A binder for this site on a histidine kinase from Bacillaceae faced a problem of mixed chemistry. The surface was mostly helical, with greasy side chains lying beside acidic and basic ones. Covering hydrophobic atoms is generally favorable, but covering a charge strips away its water, a cost that a polar partner must repay.

Target sequence: MEIKSILMSSENHNGWKIEDLLEQVIVEVSHKINKIINDPSPQAQLVVRNNLAIIEHLGAAEALQRSSYVVLDAMKPNEGPAGKPRIGK

Starting nanobody sequence: QVQLVESGGGLVQAEGSLRLSCLVSGDTFDISILGWYRQAPGKQREFVARIYIMDITTYADSVRGRFTISKDNSKKTLYLQMGSLQPEDTAVYYCRLLSDGTYWGQGTQVTVSS

The predicted pose of the binder on its target:
Amino acid sequence: MEIKSILMSSENHNGWKIEDLLEQVIVEVSHKINKIINDPSPQAQLVVRNNLAIIEHLGAAEALQRSSYVVLDAMKPNEGPAGKPRIGK
Amino acid sequence: QVQLVESGGGLVQAEGSLRLSCLVSGDTFDISILGWYRQAPGKQREFVARIYIMDITTYADSVRGRFTISKDNSKKTLYLQMGSLQPEDTAVYYCRLLSDGTYWGQGTQVTVSS
Repeated sequence: MEIKSILMSSENHNGWKIEDLLEQVIVEVSHKINKIINDPSPQAQLVVRNNLAIIEHLGAAEALQRSSYVVLDAMKPNEGPAGKPRIGK
Repeated sequence: QVQLVESGGGLVQAEGSLRLSCLVSGDTFDISILGWYRQAPGKQREFVARIYIMDITTYADSVRGRFTISKDNSKKTLYLQMGSLQPEDTAVYYCRLLSDGTYWGQGTQVTVSS
């Protein structure tokens, strides 16, 4: 099986920044939770609980990535906002 | 169209407190990723705090323990309670909503004097 690159790199300059990819996944998982959050069955409740934990882990991963980016930006002068170049969108 | 309006900024003494608010109009507030970011003069905009569905939160290391993000779904308002403020917290603070797109407010100035 060939591993396809999805992250931004010198070989994949159209790829995702890690923080943006994590945010997209969190949005999609949040929508999945919302569809079943009011289902009282034990199975739905377990899936909701697991997906909330997944969001917590992904949010923590995003925070770590942004912490690294702050350090790296301090070593390189004057770049745009970390992870998102557009203001007001 | 989603609009975000920040308020609550101002001048405060070091060790003081402020509460920022961000009123959101016209979107699925409950499930959106909401957050606060800040930009000091001459620096990159940086992440401060985010709140997710069911009030899961994350914080930048520099504010953990001093700042609290929260929201009120009925008022469609995002909050940032800032305590133990230091001059290094001086910045324009922006609220952000991420849903099907990314939306930013215009920013509110926070100035912490020594």

All structures and outcomes here were computed, not measured, with binding judged from each variant's predicted interface. Residues are numbered sequentially along each chain, without an antibody numbering scheme, and all mutations are in the binder.

In the starting model, the binder's CDR1 loop met target E23, I26, V27, H31 and N34. CDR2 covered a hydrophobic stretch including target I33, I37, L52 and I55. Binder R50 and R96 both formed salt bridges to target E23, while sitting near the like charge of target R66.

## Step 1

R50Y + I53E + Y59L brought a large predicted loss. The variant could not be placed reliably on the target. Binder R50 had paired with target E23 and E62, I53 had rested against target I33, and Y59 had only grazed target A63. A charge beside a hydrophobic residue was plausibly costly, but the three mutations could not be separated.

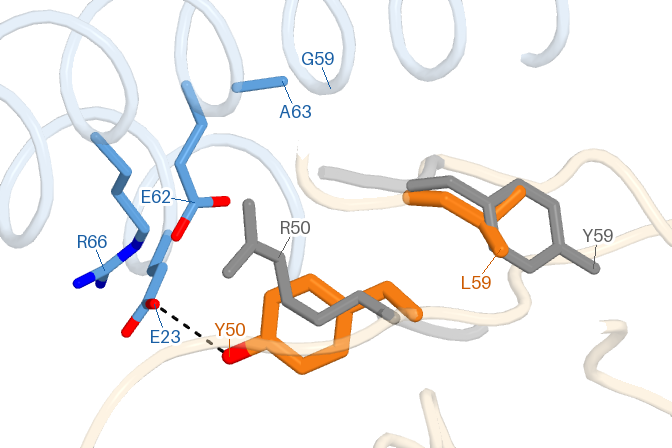
R50Y and Y59L near target E23, E62, A63 and R66, with old side chains gray, new ones orange and target residues blue. Throughout, dashed lines are the polar contacts of just the one model drawn; some don't hold up in repeat predictions, and the text doesn't count them.

## Step 2

With M54L, predicted binding was unchanged. Leucine lay against target I37 and L52 as methionine had, suggesting that either hydrophobic side chain suited this CDR2 position. The starting design remained the best so far.

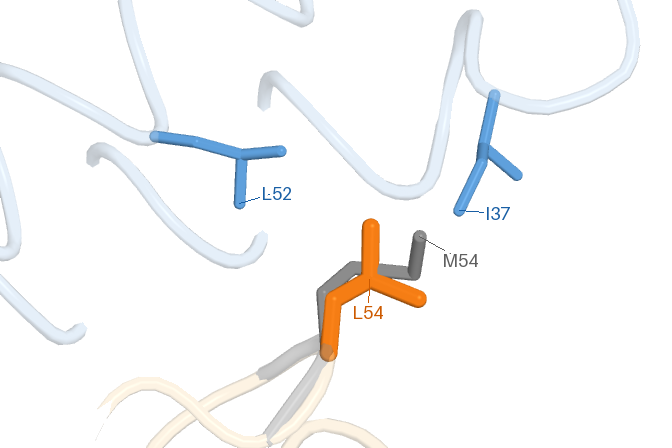
M54L beside target I37 and L52.

## Step 3

Y52S + T58N sent computed binding sharply down, leaving no trustworthy pose. The ring of binder Y52 had spanned target I26, I55 and G59, and T58 had also met target G59. Serine was probably too small to cover that patch, although asparagine may have shared the blame.

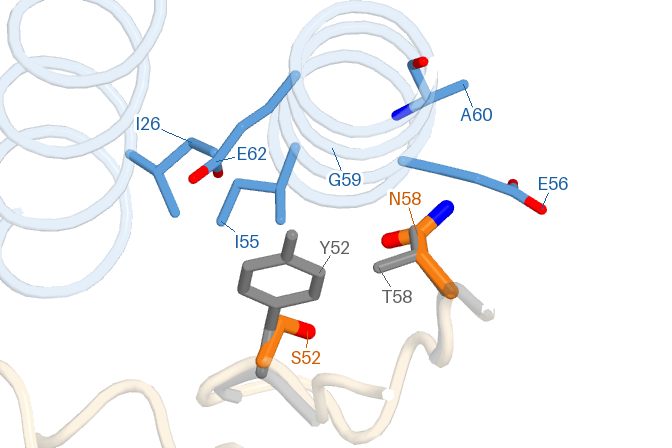
Y52S and T58N, laid onto the earlier pose, near target I26, I55 and G59.

## Step 4

I31L reduced predicted binding. Both residues touched target H31 and N34, so the contacts did not explain the loss. These isomers branch at different carbons, and isoleucine's shape may have fitted CDR1 better.

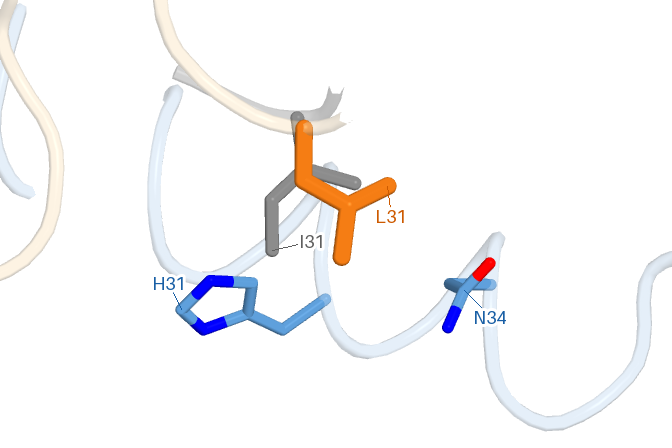
I31L beside target H31 and N34.

## Step 5

The predicted effect of T28V + I31F + T58N was strongly negative, and the model found no dependable placement. Binder T28 had made no steady contact, whereas I31 had met target H31 and N34, and T58 target G59. Either larger replacement might have crowded the interface.

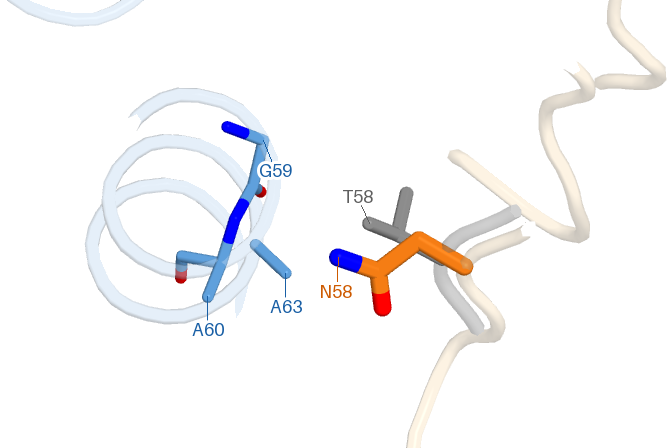
T58N near target G59, A60 and A63.

## Step 6

I53Q + Y59T + R96Y was expected to be a much weaker binder, with its position left uncertain. Binder Y59 had been peripheral, so the likelier causes were a polar amide facing target I33 and the removal of the CDR3 salt bridge from R96 to target E23.

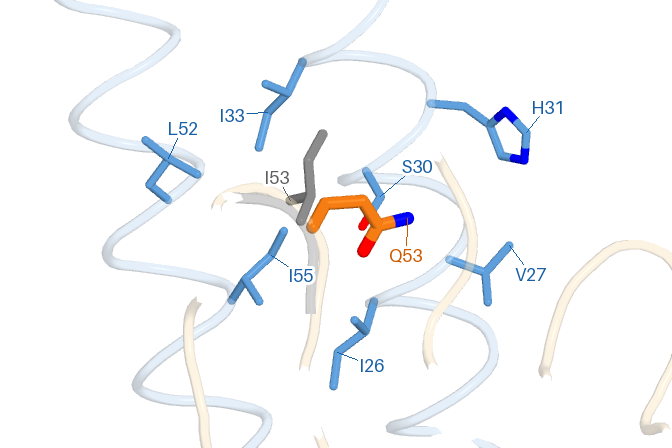
I53Q, laid onto the earlier pose, near target I26, S30 and I33.

## Step 7

I53P + S99T also gave a large predicted loss, without a credible complex. Binder S99 had merely brushed target V27, while I53 had leaned on target I33. Proline restricts the backbone and may have distorted CDR2.

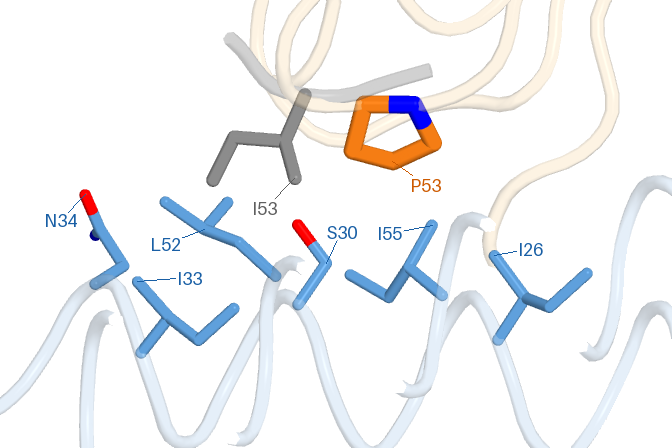
I53P near target S30, I33 and N34.

## Step 8

I56V improved predicted binding and became the best design so far. Valine, shorter by one carbon, kept contact with target L52 and E56 but no longer reached target I55. Binder R50 also lost its salt bridge to target E23. Fewer contacts did not readily explain a gain; perhaps the smaller side chain let CDR2 settle more comfortably.

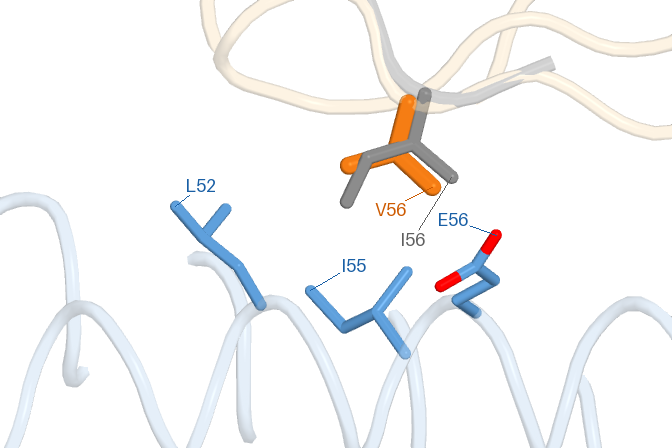
I56V beside target L52, I55 and E56.

## Step 9

Computed binding went far down with R50N + I53N + T58S, tried on the I56V design. Binder N50 replaced a salt bridge with hydrogen bonds to target E23 and E62, and Y52 gained one to target E62. However, N53 left target I33, S58 left target G59, and binder M54 and V56 lost target I37 and L52, respectively. The new polar bonds apparently could not repay the lost hydrophobic contact.

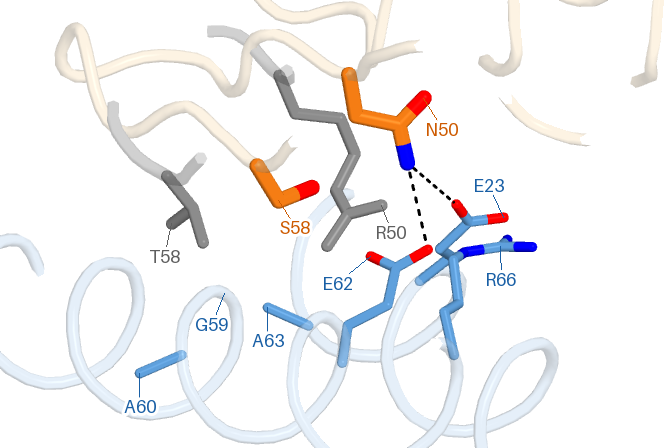
R50N and T58S near target E23, G59, E62 and A63.

## Step 10

I31V + R96W greatly reduced predicted binding, and no reliable pose emerged. Valine shortened the side chain that had faced target H31 and N34, while tryptophan could not form arginine's salt bridge to target E23. The recurrence of a loss after replacing R96 hinted that this charge mattered, though neither step isolated it.

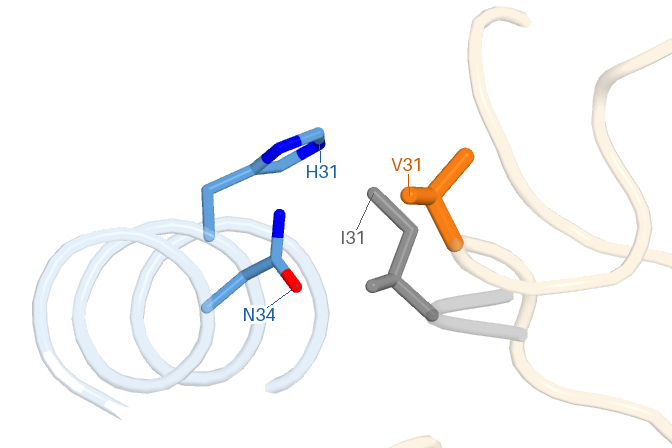
I31V, laid onto the earlier pose, beside target H31 and N34.

## Step 11

I31L + L98Y + S99N left predicted binding about level and was not kept. Binder L31 retained target H31 and N34. Y98 preserved leucine's contacts with target E23 and V27 and added a hydrogen bond to target Q24, while N99 stayed marginal. Framework F47 lost target R66. Since I31L alone had been unfavorable, the CDR3 mutations may have offset it.

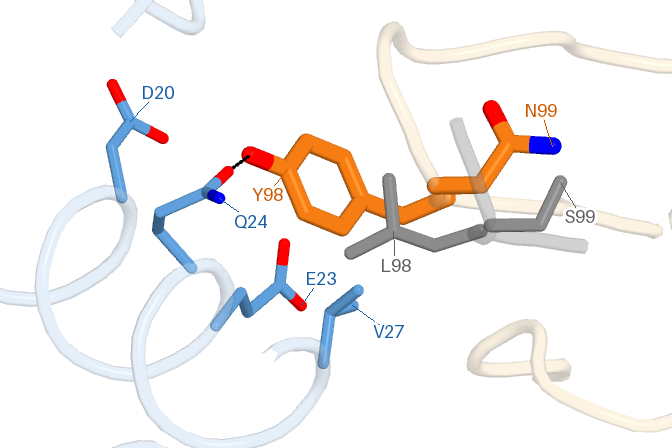
L98Y and S99N near target E23, Q24 and V27.

## Step 12

For I31G + T58N, the predicted effect was strongly negative. Binder N58 still met target G59, but glycine lost target H31 and scarcely reached target N34. Binder I33 also came away from target E23, although R50 regained its salt bridge there. Weakened CDR1 packing seemed the likelier cause.

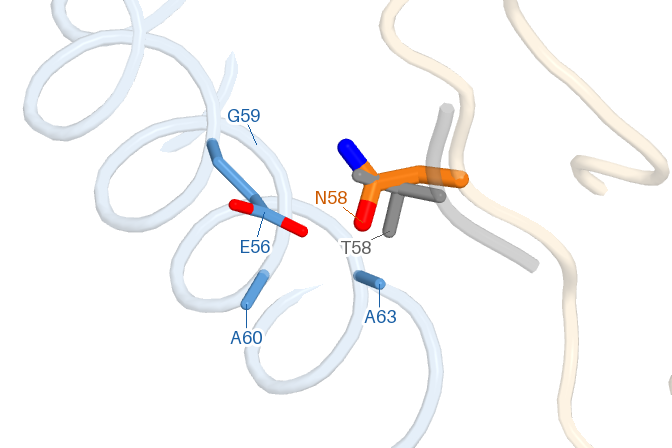
T58N near target E56, G59 and A63.

## Step 13

I31G + Y52W + I53V produced a large predicted loss and an unresolved binding position. It removed the side chain facing target H31 and N34, enlarged the ring over target I26 and I55, and trimmed the residue against target S30 and I33. Any of these could have spoiled the fit.

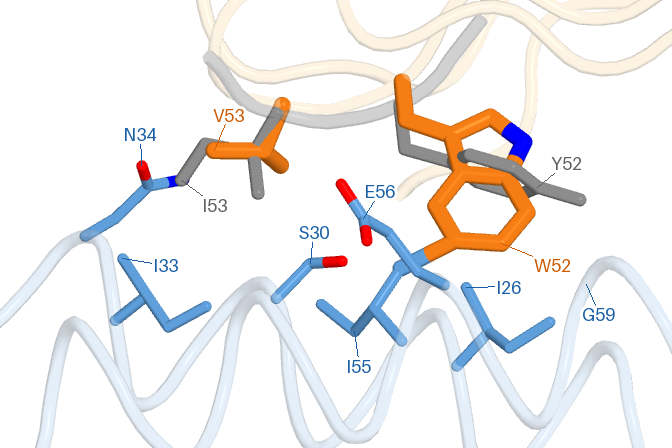
Y52W and I53V near target I26, S30, I33 and I55.

## Step 14

With I31E alone, computed binding went down steeply. Glutamate lost target H31 and only skimmed target N34. Binder I33, R50 and V56 lost packing against target E23, E62 and L52, respectively, even as the salt bridge from R50 to target E23 returned. Although its neighbors were polar, position 31 apparently needed a well-fitting hydrophobic side chain to steady the wider interface.

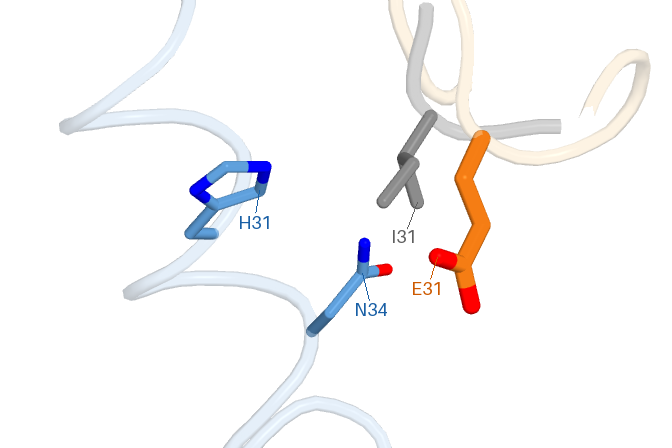
I31E beside target H31 and N34.

## Step 15

M54L + S99D + D100Y gave a predicted gain and became the best design so far, retaining I56V. Binder L54 kept target I37 and L52. Where serine had brushed target V27, D99 formed a hydrogen bond to target H31. Position 100, previously without a steady contact, now laid a ring against target V27 and H31, and binder I53 picked up target N34. M54L alone had been neutral earlier, so the CDR3 pair probably supplied the gain.

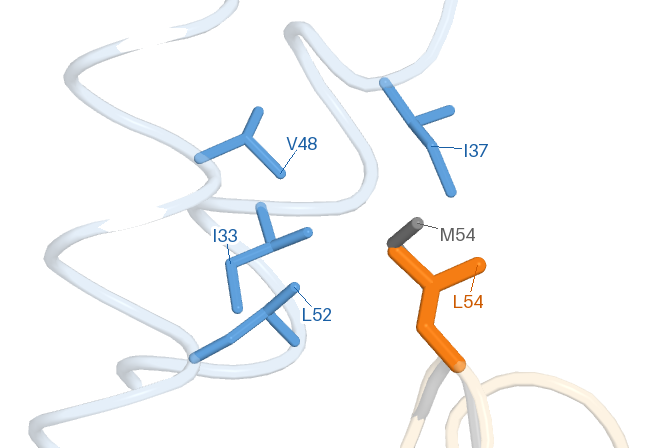
M54L near target I33, I37, V48 and L52.

## Step 16

Against this new best, L54A + L98A + D99S was expected to be a weaker binder. Binder A54 kept target L52 but lost target I37, A98 hardly reached target E23 and V27, and S99 gave up the hydrogen bond to target H31. Framework F47 also left target R66. Smaller side chains presumably covered too little surface, with no single mutation clearly responsible.

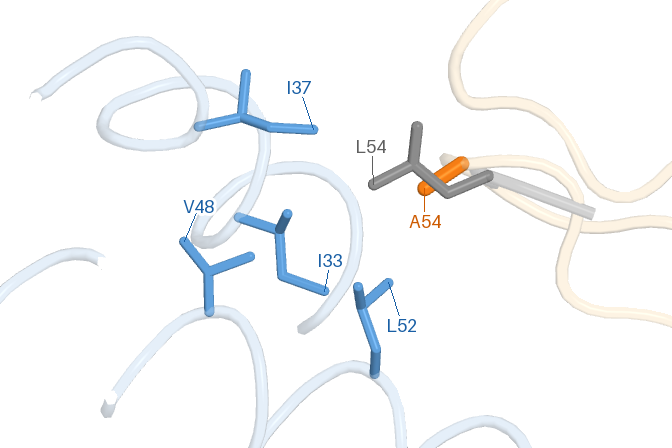
L54A near target I37 and L52.

## Step 17

Predicted binding was much reduced by I31L + Y52W + L98N. Binder L31 kept its partners, and W52 reached target G59 as well as I26 and I55. N98 traded packing against target E23 and V27 for a hydrogen bond to the former. Binder Y100 gained target E28, but Q44, F47 and I53 lost target D73, A63 and N34, respectively. The bulkier ring or lost hydrophobic cover may have compounded the cost of I31L.

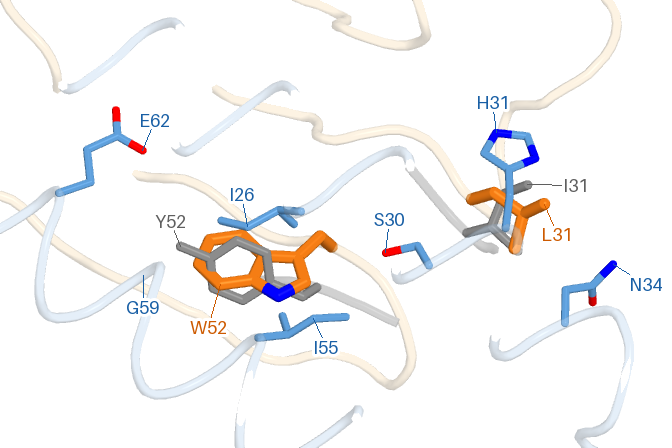
Y52W and I31L near target I26, H31, N34 and I55.

## Step 18

R50K + L98R + D99Y had a neutral predicted effect and was not carried forward. Binder K50 paired with target E23 and E62, still near target R66. R98 left target V27 but formed a salt bridge to target E23 and hydrogen bonds to target Q24 and the D20 backbone. Y99 kept the bond to target H31 and added packing there and on target V27. The pose shifted, however, pulling binder V56 off target L52 and framework residues off target A63 and D73, which may have canceled the additions.

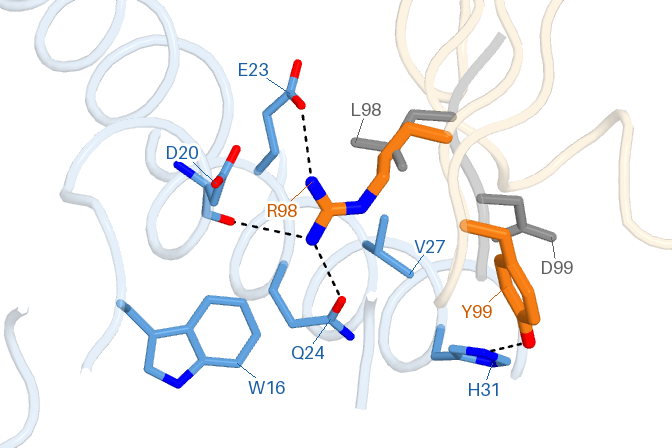
L98R and D99Y near target D20, E23, Q24, V27 and H31.

## Step 19

With R50Y + L98I, computed binding went up, and both mutations were kept. Binder Y50 gave up the salt bridge to target E62 but lay against target E23 and E62, hydrogen-bonding to the former. I98 kept target E23 and lost target V27. In the framework, Y37 gained a hydrogen bond to target R66, while Q44 left target D73.

Tyrosine plausibly eased repulsion from target R66 while preserving bulk, though L98I may have contributed. R50Y had also appeared in step 1, with different companions and background, so that large predicted loss had been a poor guide to this one mutation.

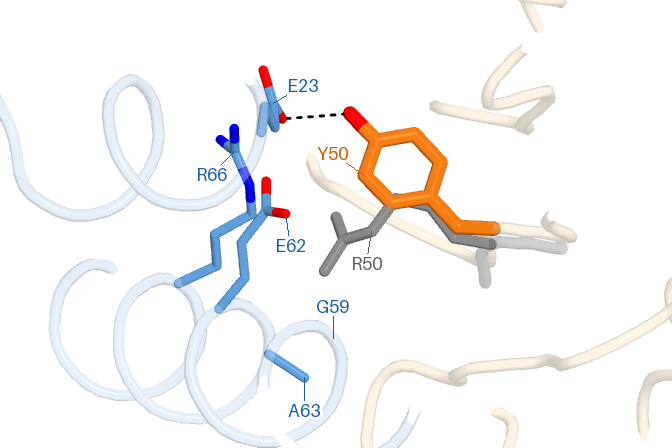
R50Y near target E23, E62 and R66.

## What the predictions favored

The best design overall came from step 19 and carried R50Y + M54L + I56V + L98I + S99D + D100Y. Its interface was confidently modeled, and it was expected to be a much stronger binder than the start.

Final nanobody sequence: QVQLVESGGGLVQAEGSLRLSCLVSGDTFDISILGWYRQAPGKQREFVAYIYILDVTTYADSVRGRFTISKDNSKKTLYLQMGSLQPEDTAVYYCRLIDYGTYWGQGTQVTVSS

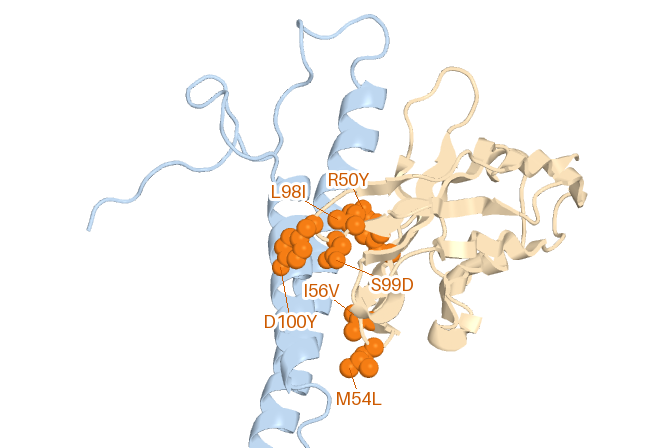
The final complex, with the target pale blue, the binder pale orange and side chains that differ from the start as orange spheres.

The predictions favored close hydrophobic packing along the target's helices. In CDR1, that meant isoleucine at 31 against target H31 and N34, with the never-mutated binder I33 over target I26 and V27. In CDR2, it meant tyrosine at 52 over target I26 and I55, isoleucine at 53 against target I33, leucine or methionine at 54 by target I37 and L52, compact valine at 56, and threonine at 58 against target G59.

Around target E23, E62 and R66, the favored arrangement combined a neutral, hydrogen-bonding tyrosine at 50 with the retained R96 salt bridge. In CDR3, it paired a substantial side chain at 98 with a hydrogen-bond partner for target H31 at 99 and an aromatic ring over target V27 and H31 at 100.

The clearest things to avoid were glutamate and, less severely, leucine at 31. Every variant altering 52, 53, 58 or 96 also lost predicted binding, though always with other mutations present. More broadly, the predictions did not favor extra salt bridges or hydrogen bonds that came at the expense of hydrophobic packing.